# Reading the interface between a minibinder and MraZ

The binder covers a surface of MraZ, a transcriptional regulator from Bacteroidota, that spans a loop bearing a phenylalanine, a largely nonpolar patch on the central helices, and a C-terminal region where charged and nonpolar side chains mix. The binder has 66 residues and meets this surface with two helices.

Target sequence: MFLGEYRAKLDSKGRVCFPAPLRRQDDSEVRGSYVLKRGAFGKHLVIYTSEEFYRQVELVKAQVNRYSKEGDAFIREFYKNTEEQVLDPSDRLLLSKRNLEFLGGGSEVVFLGRGDSLEIWSAAEYDRAQMDPEAYAALTEKMLGDAKGMEG

Starting binder sequence: MKNLSKKEKLKAFFSMFKGFEKAFEESLEAFKKSGADEESIAKLRFFFQIAYDDMFEAFISFLRSQ

The two are predicted to dock like this:
């Protein structure tokens, strides 16, 4: 269970120290092994422990029909742009050049725990994406109102 | 309330994922046409990502319950 928000600096080679609190929250059998995926709509990476990712793989393989159009499309997106990484002896995570470009640059990132996964954002993009509480409440109320009007 | 089969529930999830992607693309297009700045677009992406993560978690939970 990954919880918390942590900032860290990238070095010139694209490595970042994995936050010690999140490292301690990794209870997988092979600690320090991760799968990085790209966020579907944001400019961020979604990270699972390798154990959790392969558990999801087995669930999908057992239950999603790859021979249907919908199932095949889902499976292709499920595996798209995945990257396996193991922390180095100094607990640093290497971000590939492609994933660094996807994040949008900068020398600082935010790690965000999301329970069964965690996320990495560039600090600039994360700060830009944050809504103040009042604006978030207003947007949520408007979207709930629109959804209610469209519900039967 | 309809009692959906497993196959029907899976199809509903896939339809929800596809519909959500379409809703995002249409919203993004509308924002860009209105001259929305980068901050507004970033907030739109963040909002859709949070909602998507909730849907994906529900999907995995459904698979685990089968």
């Amino acid at each position: 269970m990954f919880l918390g928000e942590y900032r860290a600096k990238l070095d010139s080679k694209g490595r970042v120290c994995f936050p010690a609190p999140l490292r301690r929250q990794d209870d997988s059998e092979v600690r320090g092994s991760y799968v990085l995926k790209r966020g579907a709509f944001g400019k961020h990476l979604v990270i699972y422990t390798s154990e959790e990712f392969y558990r999801q793989v087995e669930l999908v393989k057992a239950q999603v029909n790859r021979y249907s159009k919908e199932g095949d499309a889902f499976i292709r997106e499920f595996y798209k742009n995945t990257e396996e990484q193991v922390l180095d002896p100094s607990d640093r995570l290497l971000l590939s050049k492609r994933n660094l470009e996807f994040l949008g640059g900068g020398s600082e990132v935010v790690f965000l725990g999301r329970g069964d996964s965690l996320e990495i954002w560039s600090a600039a993009e994360y700060d830009r994406a944050q809504m103040d509480p009042e604006a978030y409440a207003a947007l949520t109320e408007k979207m709930l109102g629109d959804a209610k009007g469209m519900e039967g | 309330m309809k009692n959906l089969s497993k196959k029907e529930k899976l199809k509903a999830f896939f339809s929800m994922f596809k519909g959500f992607e379409k809703a995002f693309e249409e919203s993004l297009e509308a924002f860009k046409k209105s001259g929305a700045d980068e901050e507004s677009i970033a907030k739109l992406r963040f909002f859709f990502q949070i909602a998507y993560d909730d849907m994906f978690e529900a999907f995995i939970s459904f698979l685990r319950s089968q």

All structures here are predictions, and every binding outcome is computed from them rather than measured. Each candidate is made from, and compared with, the best design so far, called the parent sequence.

## Contacts along the binder's two helices

Q: In the binder's second helix, K43 rests against target A129 and M131, and F56 against target F74 and F78. What happens with K43R and F56K?

A: Predicted binding is weaker. R43 trades M131 for a hydrogen bond to the target's Q130 backbone. K56 leaves both phenylalanines and hydrogen-bonds to target Y48, near the target's positive K37. Exchanging aromatic packing for repulsion is a plausible cost, though neither mutation is tested alone.

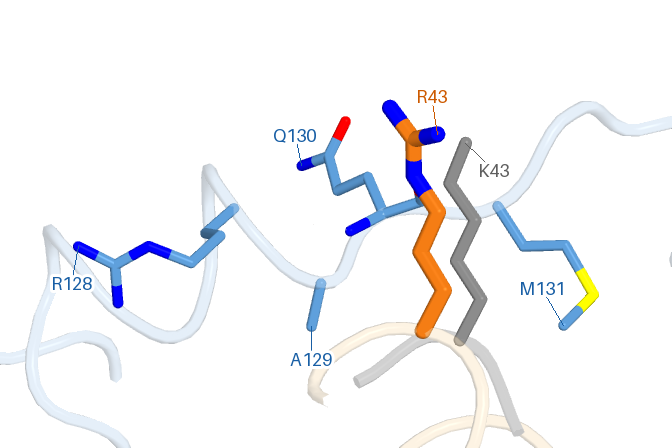
Binder K43R beside target A129, Q130 and M131, with the old side chain gray, the new one orange and target residues blue. Each close-up shows one of several predicted models, with close polar atoms joined by dashes; a bond that most other predictions lack is treated as absent in the text.

Q: Binder L63 nestles against target L59, V60 and Q63, and its backbone hydrogen-bonds to Q63. How does L63M fare?

A: It weakens predicted binding. The modelled complex is too uncertain to assign contacts, but branched leucine may fit this patch better than flexible methionine.

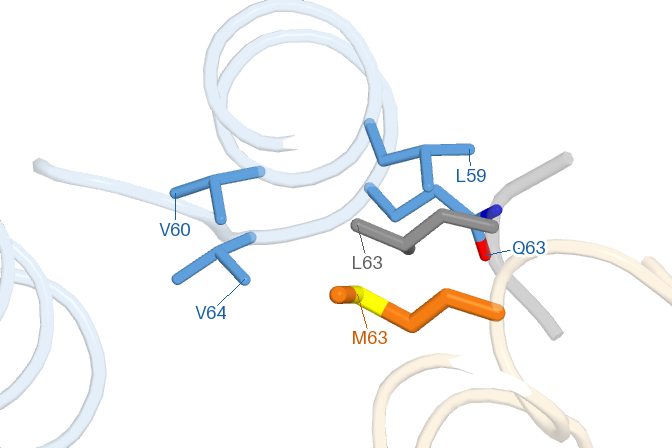
Binder L63M with target L59, V60, Q63 and V64.

Q: Binder F20 touches target F41, while binder R64 forms a salt bridge with target E52 and lies against L59, near R55. What do F20I and R64Y do?

A: Predicted binding becomes much weaker, and the binder cannot be placed reliably. Losing the ring at 20, the salt bridge at 64, or both could be responsible.

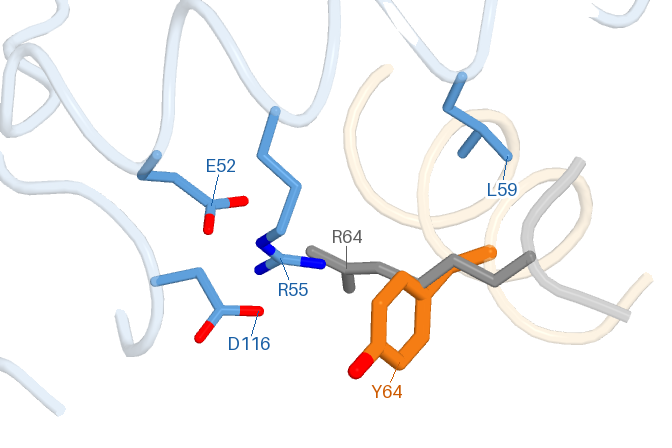
Binder R64Y with target E52, R55 and L59.

Q: Binder F17 leans on target F74, and binder E38 only grazes target R128. What follows from F17H with E38A?

A: The candidate is predicted to bind much more weakly. Its contacts are uncertain; polar histidine may be a poor partner for F74, but E38A could also contribute.

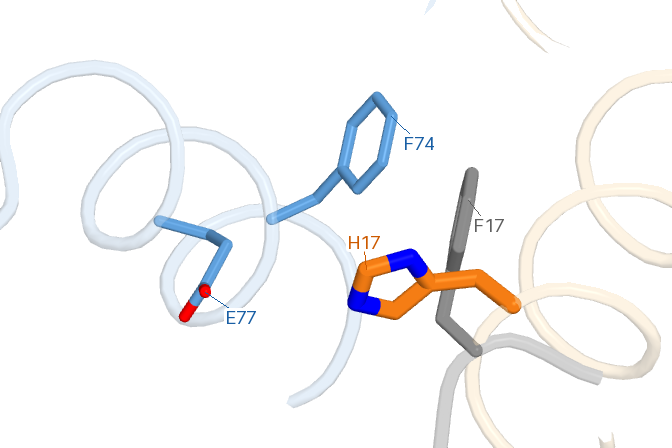
Binder F17H with target F74 and E77.

Q: Binder R45 touches target F41 and G42 and hydrogen-bonds to the F41 backbone. What is the effect of R45H?

A: Predicted binding is about the same, and the starting design remains the parent sequence. H45 loses G42 but keeps both interactions with F41, which may be the main job of this position.

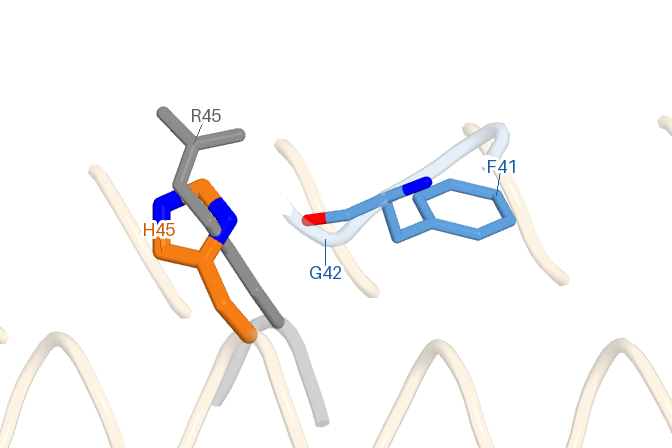
Binder R45H with target F41 and G42.

## The F41 loop and the surfaces flanking it

Q: Binder F46 sits against target W121 and A129, whereas binder A51 has no lasting target contact. How do F46Y and A51I fare together?

A: Predicted binding is stronger, and both mutations enter the parent sequence. Y46 keeps the same partners and I51 gains none, so the contacts do not explain the improvement.

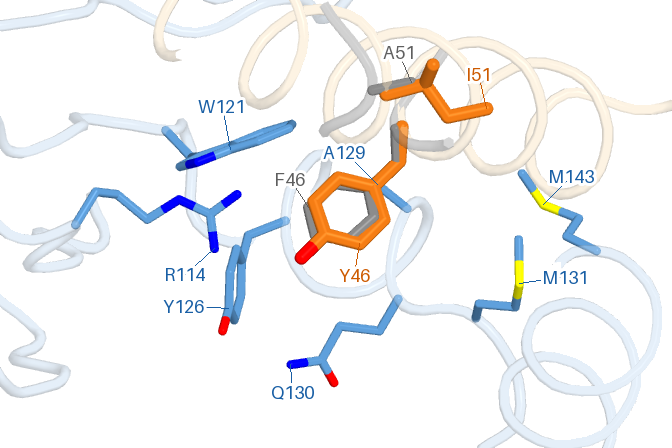
Binder F46Y and A51I with target residues including R114, W121 and A129.

Q: Binder F48 presses on target F41, and binder I50 brushes target R114 and Y136. What comes of F48L with I50T?

A: Much weaker binding is predicted. L48 scarcely reaches F41, and T50 only skims R114. Binder F20 also loses F41, although binder E25 gains it and binder R45 forms a salt bridge with target E125. Thinner aromatic packing around F41 is a likely cost, but I50T may share the blame.

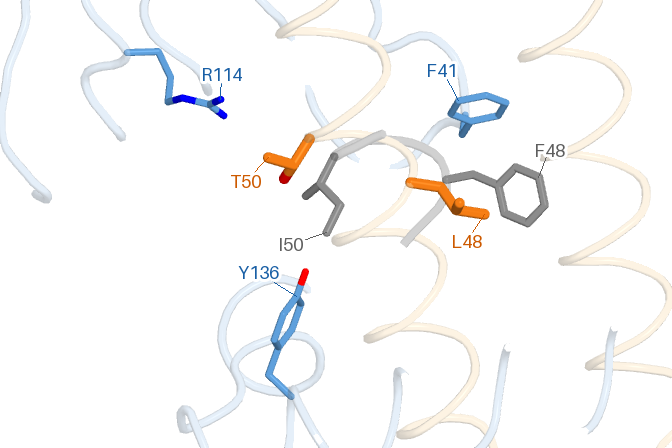
Binder F48L and I50T with target F41, R114 and Y136.

Q: In the parent sequence, F17 meets target F74, and F47 meets target M131, L139 and M143. What happens with F17I and F47I?

A: The pair greatly weakens predicted binding. I17 has no stable partner, though binder F13 now touches F74, and I47 exchanges its former contacts for target Y136. Isoleucine is nonpolar too, but probably lacks the reach needed at one or both sites.

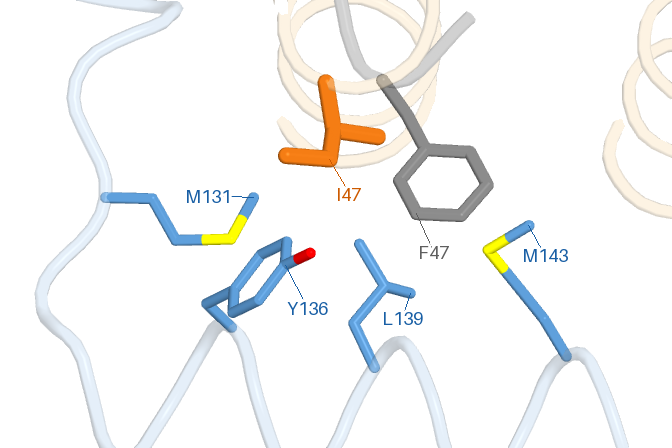
Binder F47I with target M131, Y136, L139 and M143.

Q: Binder F14 contacts target V64, E70, G71 and F74, while binder I50 lightly touches target R114 and Y136. What do F14L and I50L do?

A: They strengthen predicted binding and are both carried forward. L14 keeps E70 and F74, and L50 has the same faint contacts as before. Elsewhere, binder F56 gains target F74, and binder K43 hydrogen-bonds to the target's R128 backbone. The helices may settle more comfortably, though neither mutation can be credited alone.

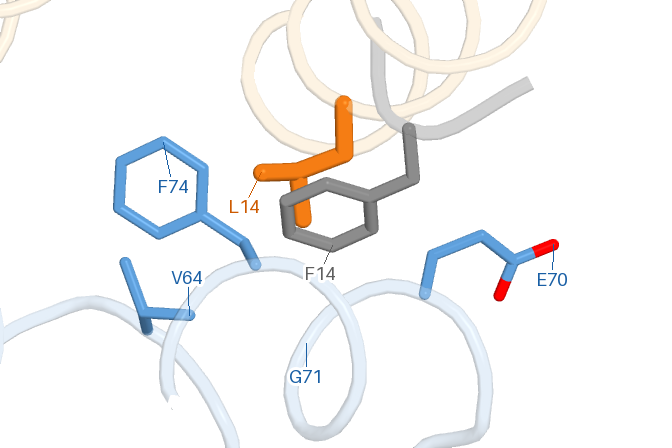
Binder F14L with target V64, E70, G71 and F74.

Q: Target F41 is in firm contact with binder F20 and glancing contact with binder E21. How does a candidate with F20I and E21A compare?

A: Its predicted binding is much weaker. I20 loses steady contact with F41, A21 remains marginal, and binder F47 loses target M143. Both candidates containing F20I fare badly, which suggests that the ring matters, although each carries a second mutation.

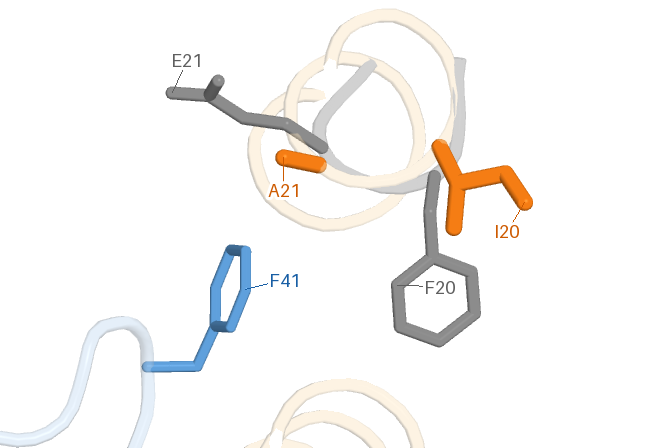
Binder E21A and F20I with target F41.

Q: Binder F48 now touches both F41 and M143 of the target. What does F48T do?

A: Predicted binding is weaker. T48 retains F41 but not M143, and binder K43 loses its hydrogen bonds to the target backbone, despite gains elsewhere such as a salt bridge from binder R64 to target D116. Threonine is probably too small to span the loop and the C-terminal helix.

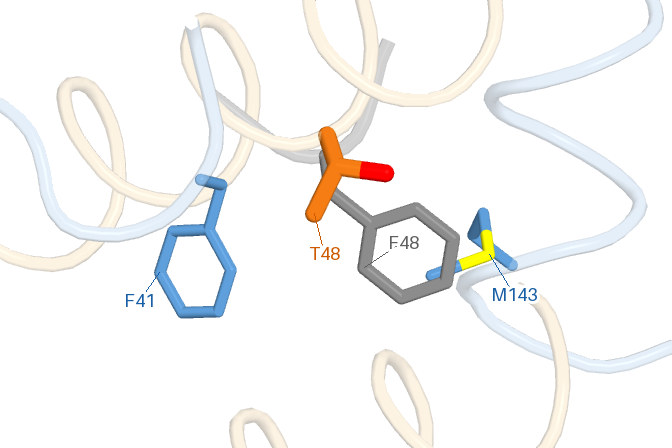
Binder F48T with target F41 and M143.

## The central helices and the strands

Q: Binder L63 still lies against target L59, V60 and Q63. What is the result of L63A?

A: The prediction is for weaker binding. A63 only grazes L59 and Q63, while binder F56 and I60 lose target F74 and Q56, respectively. Together with L63M, this suggests that the site favors leucine's size and shape.

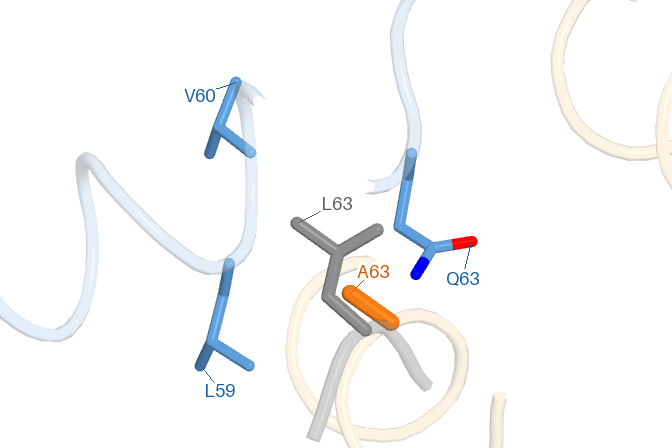
Binder L63A with target L59, V60 and Q63.

Q: Binder Y46 rests on target W121 and A129. How does Y46R fare?

A: Predicted binding grows stronger, and R46 joins the parent sequence. It keeps both contacts, adds target M131 and forms a salt bridge with target E119. Arginine's long stem can pack while its tip pairs with an acid, which apparently outweighs the nearby positive charge of target R114.

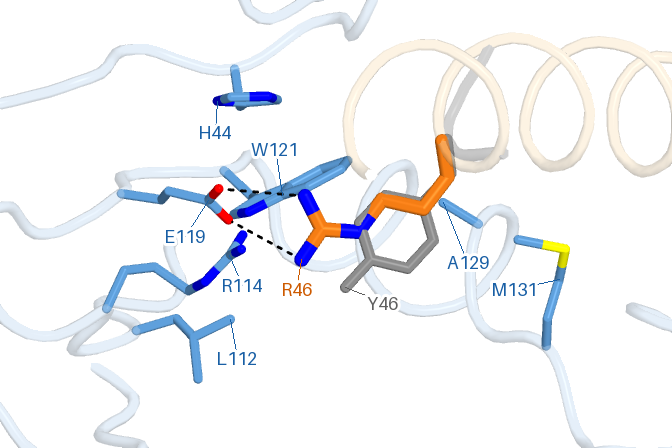
Binder Y46R with target R114, E119, W121, A129 and M131.

## The rim, the loop and the C-terminal surface

Q: Binder A12, in the first helix, makes no persistent contact with MraZ. What follows from A12V?

A: Predicted binding is essentially unchanged, and the parent sequence keeps A12. Valine finds no steady partner either, which probably explains the indifference.

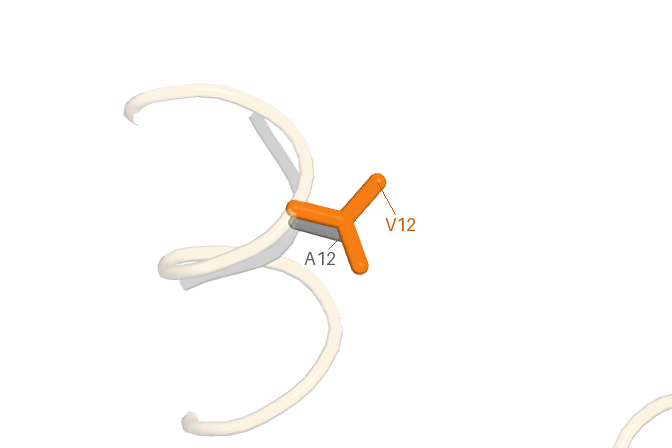
Binder A12V, with no target residue near enough to draw.

Q: Binder F48 touches target F41 and M143, and binder F56 now touches target Q56 and F78. What happens when F48T is combined with F56W?

A: Binding is predicted to be much weaker. T48 again loses M143. W56 contacts target F74 and F78 and hydrogen-bonds to Q56, which looks reasonable, so suspicion falls on F48T, though this pair cannot separate the two.

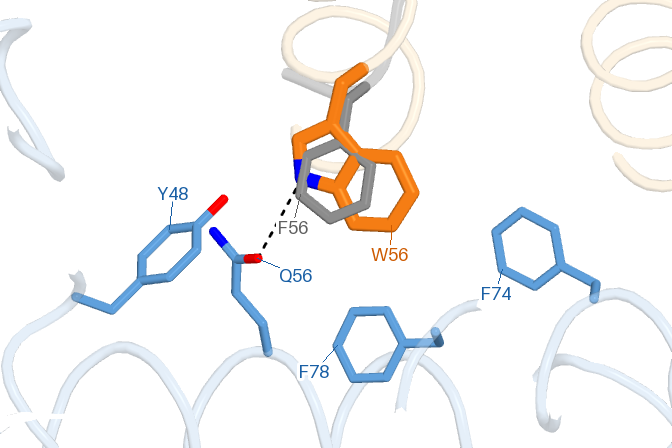
Binder F56W with target Y48, Q56, F74 and F78.

Q: With R46 in the parent sequence and binder F48 against target F41 and M143, what does F48T do alone?

A: Predicted binding is much weaker this time. T48 holds only F41, and binder F31 loses target L139, even as binder F20 picks up M143. F48T is thus enough for a large loss, and the previous candidate says little about tryptophan at 56.

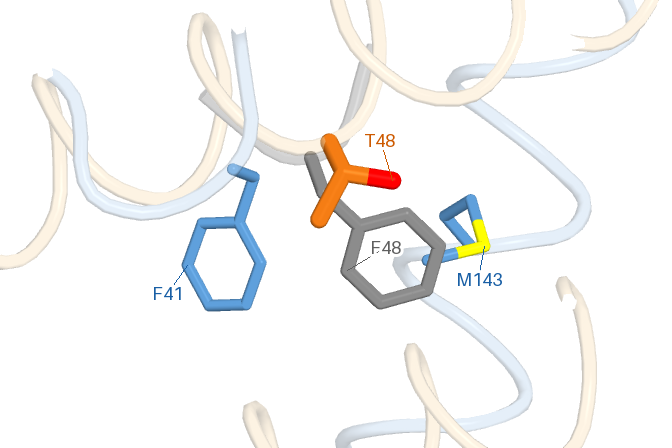
Binder F48T beside target F41 and M143.

Q: Binder K11 skims target E70, and binder K43 lies along target A129 and M131. What comes of K11L with K43E?

A: This candidate has far weaker predicted binding. L11 settles against E70, but E43 hardly reaches A129, and binder L10, F31 and A42 each lose a contact. Glutamate may be too short or unsuitably charged to replace lysine; removing a positive charge near E70 may also hurt.

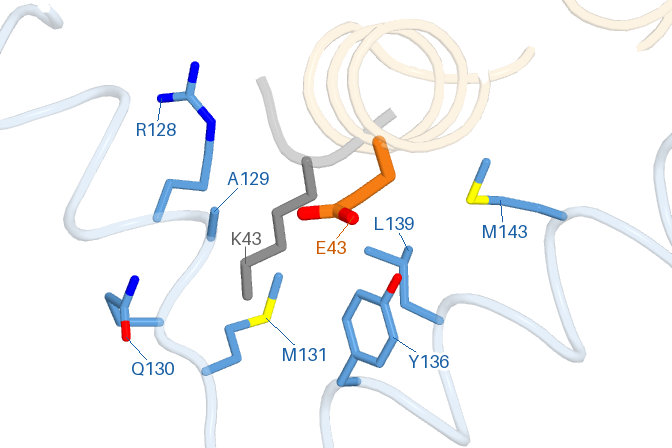
Binder K43E with target residues including R128, A129, Q130 and M131.

Q: Binder K11 is at the edge of target E70. Binder R45 hydrogen-bonds to the target's F41 backbone and touches both F41 and the target's own positive K43. How do K11N and R45Y fare?

A: They weaken predicted binding. N11 has no steady contact, and Y45 touches F41 without the hydrogen bond. Since histidine keeps that bond with no evident penalty, its loss is a plausible cause, although K11N is not excluded.

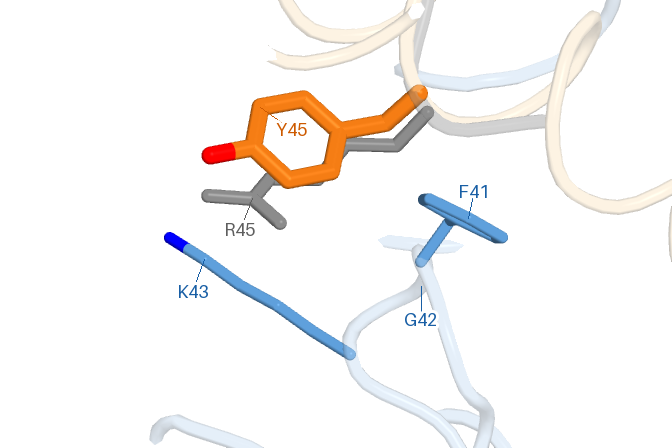
Binder R45Y with target F41, G42 and K43.

Q: Binder F47 sits among target Y136, L139, T140 and M143, and binder Y52 covers target A40 and F41. What do F47Y and Y52A do?

A: Predicted binding is much weaker. Y47 keeps its neighbors, adds target M131 and hydrogen-bonds to T140, while A52 retains F41 but loses A40. Removing the ring at 52 may be the cost, as may placing a hydroxyl in a mostly nonpolar site at 47.

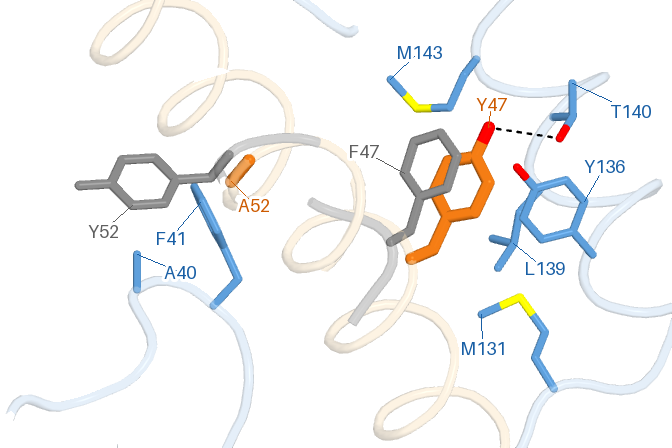
Binder F47Y and Y52A with target A40, F41, Y136, L139, T140 and M143.

## The whole interface

The best design is the candidate that introduces Y46R. Relative to the start it carries F14L, F46R, I50L and A51I. Its predicted binding is much stronger, and its interface is modelled with confidence.

Final binder sequence: MKNLSKKEKLKAFLSMFKGFEKAFEESLEAFKKSGADEESIAKLRRFFQLIYDDMFEAFISFLRSQ

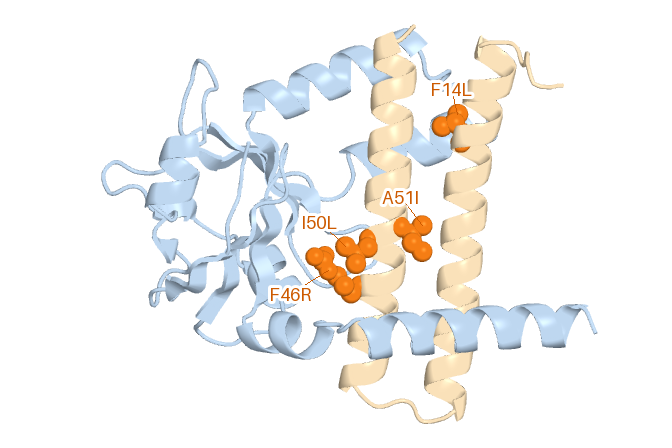
The final complex, with the target pale blue, the binder pale orange and side chains that differ from the start as orange spheres.

Around target F41, the predictions favor a cluster of aromatic side chains, supplied by binder F20, F24, F48 and Y52. The evidence is clearest for F48, which also reaches target M143. The loop's backbone takes hydrogen bonds from binder Q49, which is never varied, and from binder position 45, where arginine and histidine perform similarly.

On the target's central helices, the favored binder keeps F17 against F74, an aromatic residue at 56 against F78, leucine at 63 against L59 and V60, and R64 paired with E52. Binder position 14 does not need a ring, at least alongside L50. Toward the target's C terminus, the predictions favor arginine at binder position 46, where it both packs and pairs with target E119, along with binder K43 and F47.

The changes to avoid, on these predictions, are shrinking the aromatic residues at binder positions 17, 20, 47, 48 and 52, putting a charge at 56 or an acid at 43, and replacing L63 with alanine or methionine. Single mutations support the warnings at 48 and 63; the others rest on paired mutations and are less certain.